The target is a tetratricopeptide repeat protein from Flavobacterium sp., or possibly one domain of it: MKYFILTILFFTTAINAQKKTNPKVALDSTNYYIELANFHKKNNNFRSSQEYIQKAIEFAEIKKDIQAQADAYSFLGSVYFELKKIEDAIQTFDKSIKLYSTQKPSSNQAYALYNLGVCYVEMKDCSKAEFYFKGAENIYEIIEIPEAKEMVNLQKGIVYRAKGEN

The starting design is a 67-residue minibinder: SPSRRGALTREERRLYDRALALERELRALEDRDDDGDADDATRARADAVADELSRVLKEYAFVRDSD

The site is largely helical. The binder's first helix lies against target Y32, F39, H40, N43 and Y52, while its second runs along target Y32, E35, L36, F39, K42 and N43. All structures and outcomes here are computed, and none has been confirmed by experiment. Each candidate is made from the best design so far, called the parent, and is compared with it.

## Position 64

The candidate with R to W at position 64 is predicted to form a tighter complex than the parent. The arginine, on the second helix, has no lasting contact with the target, whereas tryptophan rests against target K42. Its broad ring probably suits the hydrocarbon part of the lysine, and the swap also removes a nearby like charge. This candidate becomes the parent.

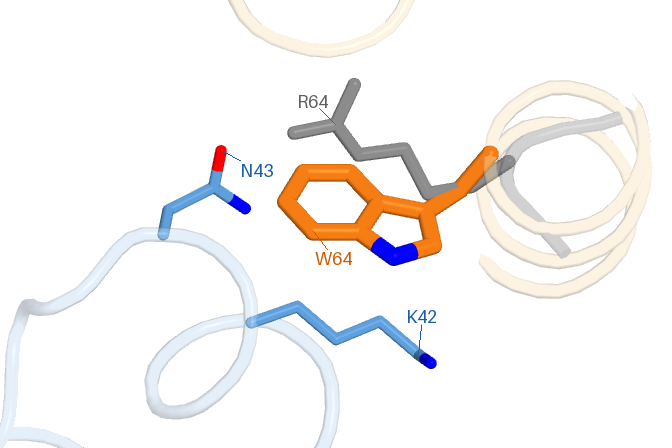
R to W at position 64 beside target K42 and N43, with the old side chain gray, the new one orange and target residues blue. These views use one predicted model apiece and draw its polar contacts as dashes; the discussion ignores those that don't recur across predictions.

## Position 33

As a variant of the parent, D to E at position 33 is predicted to be about equally effective. In the parent, this loop aspartate only grazes target K24. The longer glutamate finds no stable partner and the binder shifts, so that marginal contact seems to matter little. The swap is not kept.

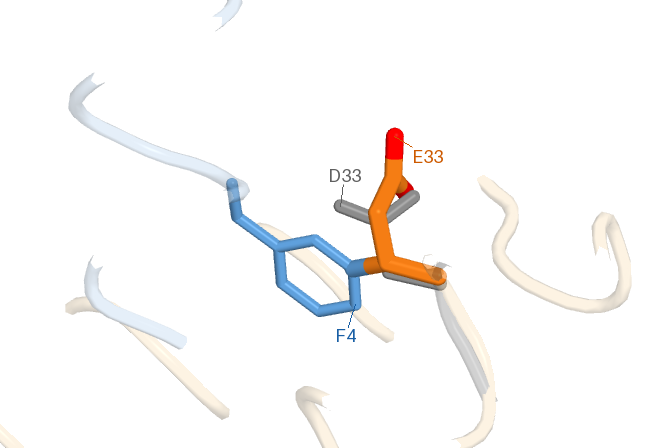
D to E at position 33 with target F4, the old binder overlaid on the new pose.

## Position 57

The candidate with L to F at position 57, set against the parent, is a far weaker binder in the prediction. The leucine, on the second helix, nestles among target E35, L36 and F39. With phenylalanine the binder cannot be placed reliably, perhaps because the rigid ring is too large for that space. Leucine stays.

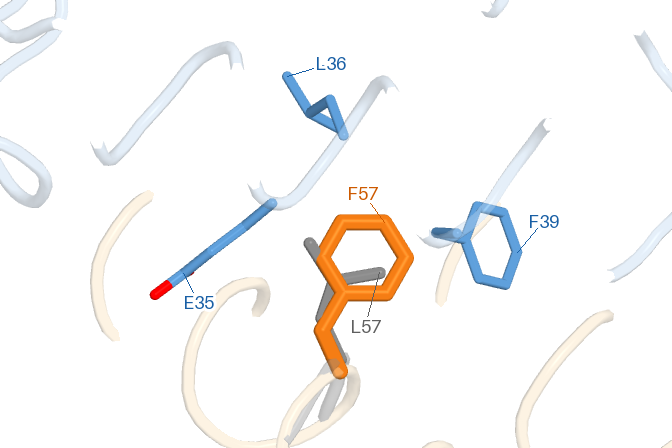
L to F at position 57 with target E35, L36 and F39, the candidate overlaid on the parent's pose.

## Positions 19 and 27

With A to G at position 19 and R to M at position 27, predicted engagement of the target falls sharply. On the parent's first helix, A19 lies against target F39 and R27 hydrogen-bonds to target Y52. The candidate has no dependable binding mode. Glycine removes a methyl group and can loosen a helix, while methionine gives up the hydrogen-bond donor. Either could be responsible, and both are discarded.

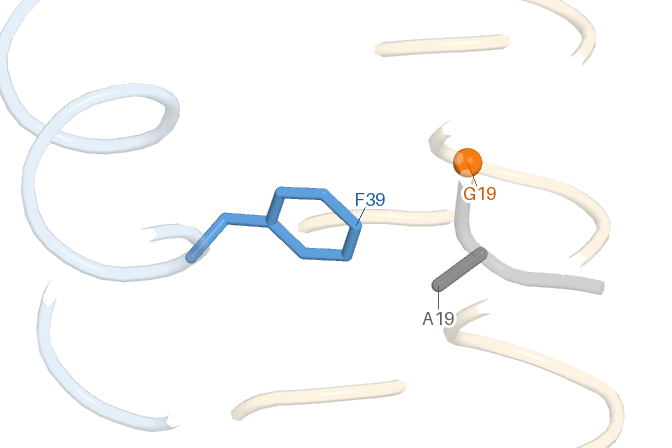
A to G at position 19 with target F39.

## Positions 23 and 46

Versus the parent, the candidate with E to L at position 23 and A to R at position 46 is predicted to bind far worse. Binder E23, on the first helix, hydrogen-bonds to target H40 and Y52, while binder A46, on the second, touches target P23. The candidate's placement is uncertain. Leucine cannot make those hydrogen bonds, and arginine may crowd the proline, but the effects cannot be separated. Neither swap is kept.

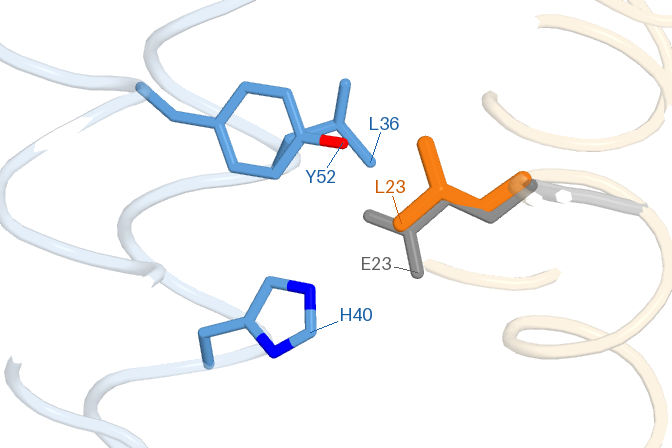
E to L at position 23 with target L36, H40 and Y52, the candidate overlaid on the parent's pose.

## Position 5

The candidate with R to V at position 5 is computed to bind about as strongly as the parent. Neither side chain holds the target from this loop position. Elsewhere, binder D47 comes to rest on target P23 and binder D51 on target K20, with no evident benefit. The parent is unchanged.

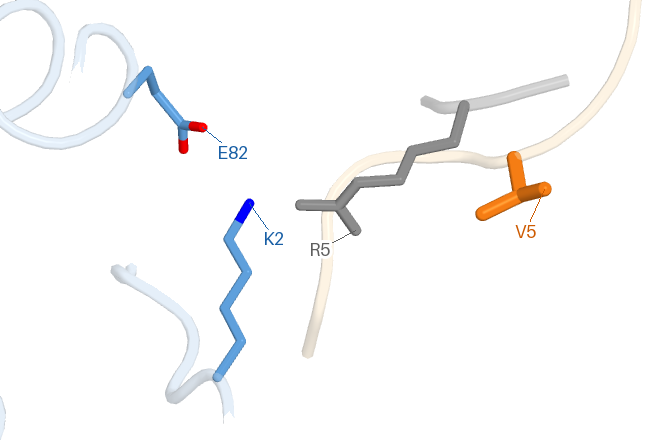
R to V at position 5 with target K2 and E82.

## Positions 50 and 58

With A to Y at position 50 and K to I at position 58, the modelled complex is about as tight as the parent's. Both lie on the second helix. Where alanine only brushes target Y32, tyrosine packs against target A26, L27 and Y32. Isoleucine, however, gives up the lysine's packing and salt bridge with target E35 and just reaches target I15. The binder shifts, and its S54 loses a hydrogen bond to target E35. Gains and losses may cancel, and the pair is not carried forward.

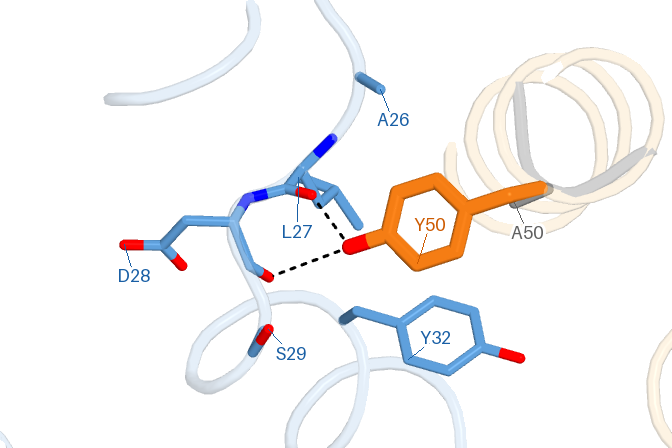
A to Y at position 50 with target A26, L27, D28, S29 and Y32, the old binder overlaid on the new pose.

## Position 23

As a variant of the parent, E to Y at position 23 is predicted to be a much weaker binder. The glutamate hydrogen-bonds to target H40 and Y52 and also lies against the latter. With tyrosine, no convincing complex emerges. A bulky, neutral ring presumably cannot reproduce the geometry of a compact carboxylate bridging these residues. Glutamate is retained.

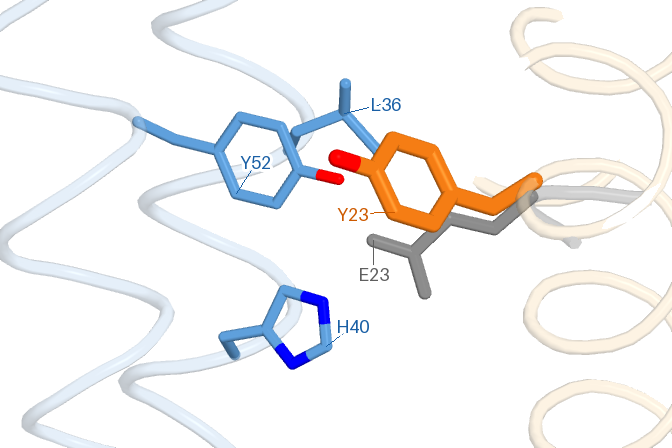
E to Y at position 23 with target L36, H40 and Y52, the candidate overlaid on the parent's pose.

## Position 16

The candidate with Y to H at position 16, set against the parent, is expected to bind far more weakly. The tyrosine, on the first helix, lies against target F39 and N43. Histidine leaves the binder without a well-defined position, possibly because its smaller ring cannot cover the same surface. The swap is dropped.

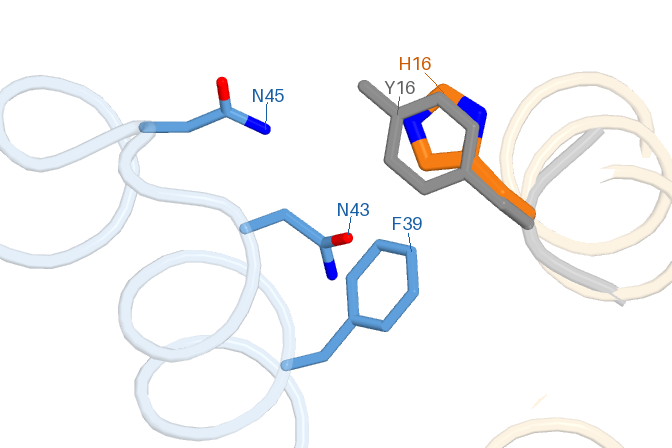
Y to H at position 16 with target F39, N43 and N45, the candidate overlaid on the parent's pose.

## Positions 52 and 64

With E to A at position 52 and W to F at position 64, predicted engagement wanes. Position 52, on the second helix, has no persistent target contact before or after. Phenylalanine still meets target K42, although the binder shifts. Its smaller ring may cover the lysine less well, but an indirect effect of the alanine cannot be excluded. The parent stands.

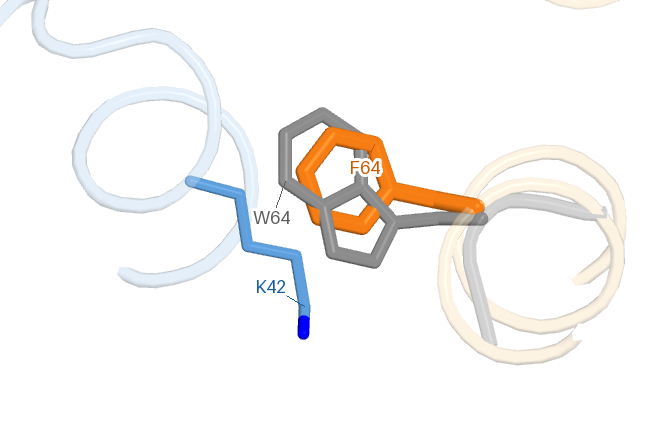
W to F at position 64 with target K42, the old binder overlaid on the new pose.

## Position 30

Versus the parent, E to N at position 30 is predicted to bind worse. Neither residue keeps hold of the target from this first-helix position, so direct contacts do not explain the result. The binder does shift, and asparagine's low preference for helices may contribute. Glutamate stays.

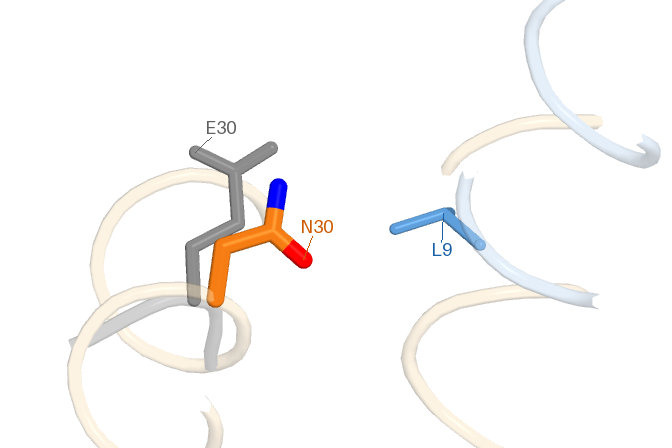
E to N at position 30 with target L9, the old binder overlaid on the new pose.

## Position 53

The candidate with L to I at position 53 is computed to bind far less strongly than the parent. This second-helix leucine only skims target Y32 and L36, yet its isomer yields no reliable complex. Such light contacts hardly account for the loss, though branching next to the backbone may disturb the helix or its packing. The swap is rejected.

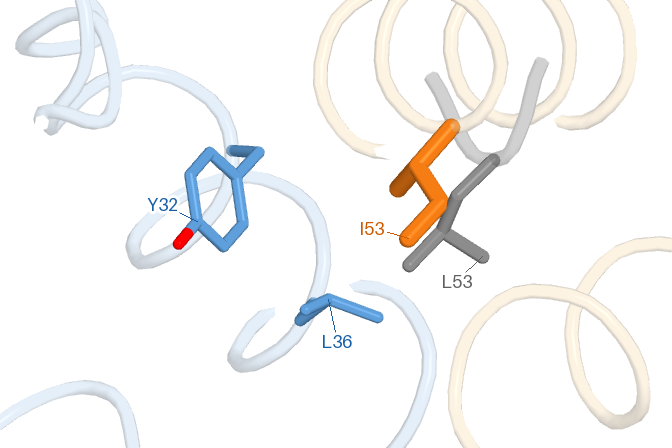
L to I at position 53 with target Y32 and L36.

## Position 16 revisited

With Y to F at position 16, the modelled complex is far less tight than the parent's. Phenylalanine keeps the ring that meets target F39 and N43, but the binder no longer settles in a clear position. The missing hydroxyl therefore seems important, although the parent shows no hydrogen bond from it to the target. Taken with the histidine result, this suggests that an aromatic ring alone is insufficient. Tyrosine is retained.

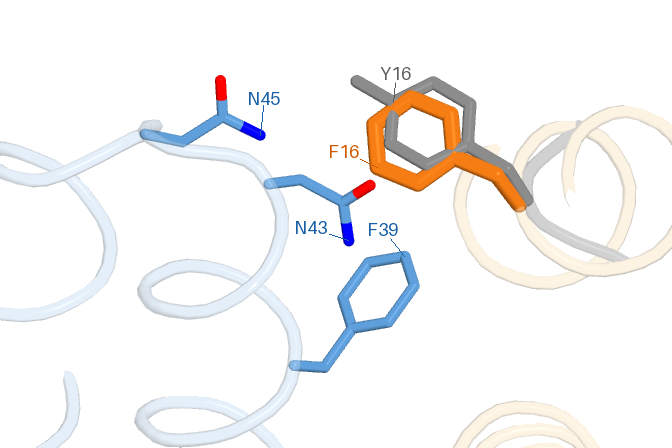
Y to F at position 16 with target F39, N43 and N45, the candidate overlaid on the parent's pose.

## Position 53 revisited

As a variant of the parent, L to F at position 53 is predicted to be a far weaker binder. Leucine's light touch on target Y32 and L36 gives way to an uncertain placement of the whole binder. Since isoleucine and phenylalanine are both hydrophobic, the position appears to depend on leucine's particular shape. The parent is kept.

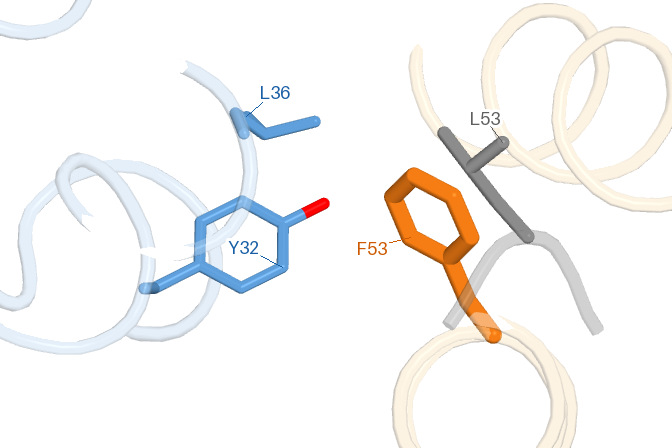
L to F at position 53 with target Y32 and L36.

## Position 57 revisited

The candidate with L to Q at position 57, set against the parent, is expected to bind much more weakly. Glutamine puts a polar amide where leucine fits among target E35, L36 and F39, and no trustworthy arrangement results. Alongside the phenylalanine result, this implies a need for a side chain that is both nonpolar and moderate in size. Leucine again stays.

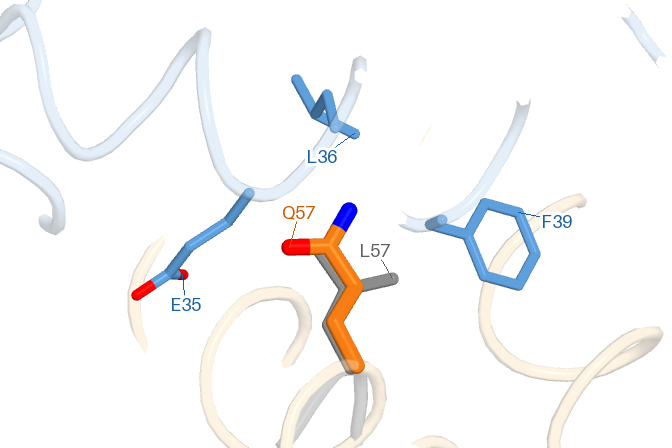
L to Q at position 57 with target E35, L36 and F39, the candidate overlaid on the parent's pose.

## Positions 27 and 51

With R to L at position 27 and D to R at position 51, predicted engagement intensifies. At position 27, a hydrogen bond to target Y52 becomes a glancing contact, so that bond appears dispensable. Position 51, on the second helix, has no settled partner as either residue. The contacts do not explain the gain, and neither swap can be credited alone. Both pass into the new parent.

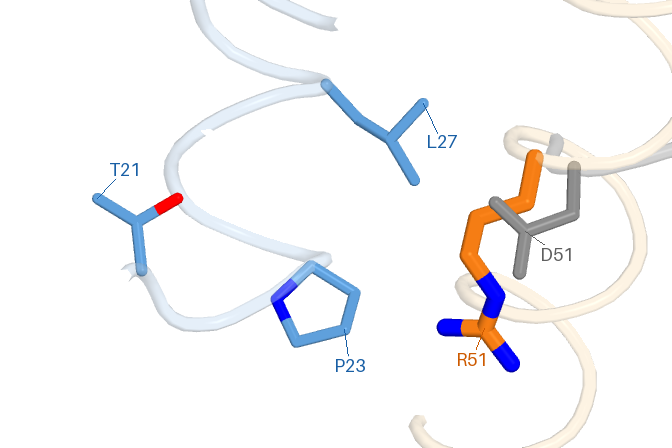
D to R at position 51 with target T21, P23 and L27.

## Position 26

Versus the parent, L to A at position 26 is predicted to bind far better. Both side chains, on the first helix, merely graze target Y32, but the binder shifts. Binder R51 now hydrogen-bonds to the backbone of target V25 and lies against target A26, while binder L53 closes onto target Y32. Removing bulk plausibly lets the helices seat more snugly, bringing the arginine within reach of the target's loop. This candidate becomes the parent.

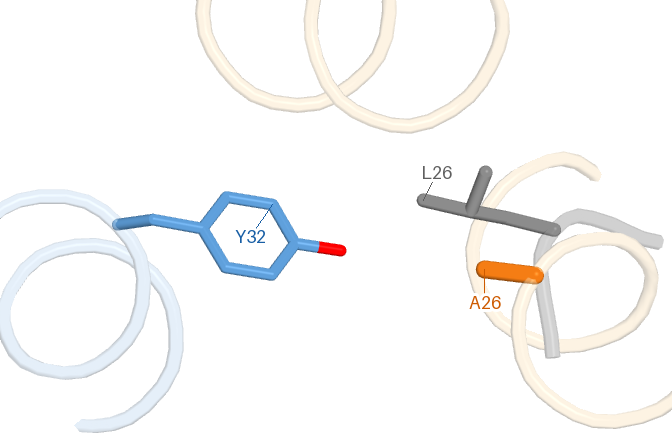
L to A at position 26 with target Y32.

## Position 30 revisited

The candidate with E to R at position 30 is computed to bind about as strongly as the parent. Glutamate has no regular partner, and arginine only brushes target Y33, while binder R51 loses its packing against target A26. Tolerance of a charge reversal suggests that the earlier loss with asparagine is not simply about charge, although the parents differ. The swap is not adopted.

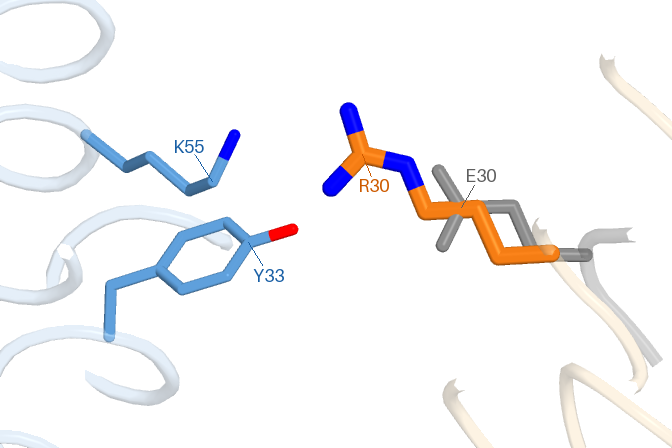
E to R at position 30 with target Y33 and K55.

## The resulting design

The best design overall is: SPSRRGALTREERRLYDRALALEREALALEDRDDDGDADDATRARADAVARELSRVLKEYAFVWDSD

It carries L to A at position 26, R to L at position 27, D to R at position 51 and R to W at position 64. Its interface is modelled with confidence, and it is predicted to bind far better than the starting design.

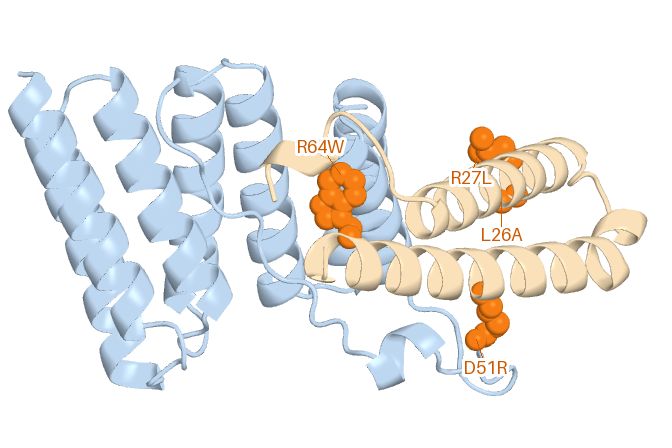
The whole final complex, with the target pale blue, the binder pale orange and side chains that differ from the start as orange spheres.

The predictions favor a binder that surrounds target F39 with Y16, A19, L20, L57 and Y60, and covers target Y32 with A50 and L53. Within this core they prefer tyrosine at position 16 and leucine at positions 53 and 57. They also favor glutamate at position 23, hydrogen-bonded to target H40 and Y52.

Around the core, binder S54 and K58 offer a hydrogen bond and a salt bridge to target E35, binder Y60 hydrogen-bonds to target N43, and binder D65 pairs with target K42, although none of these is tested alone. The favored additions are a broad tryptophan ring at position 64, against target K42, and a small alanine at position 26. Leucine at position 27 and arginine at position 51 are supported as a pair, with the arginine reaching the target's loop once position 26 is small.

The predictions argue against aromatic bulk at binder positions 23, 53 and 57, glutamine at 57 and asparagine at 30. They also disfavor seemingly conservative swaps in the core, where removing a hydroxyl at position 16 or moving a methyl branch at position 53 is enough to weaken modelled binding severely.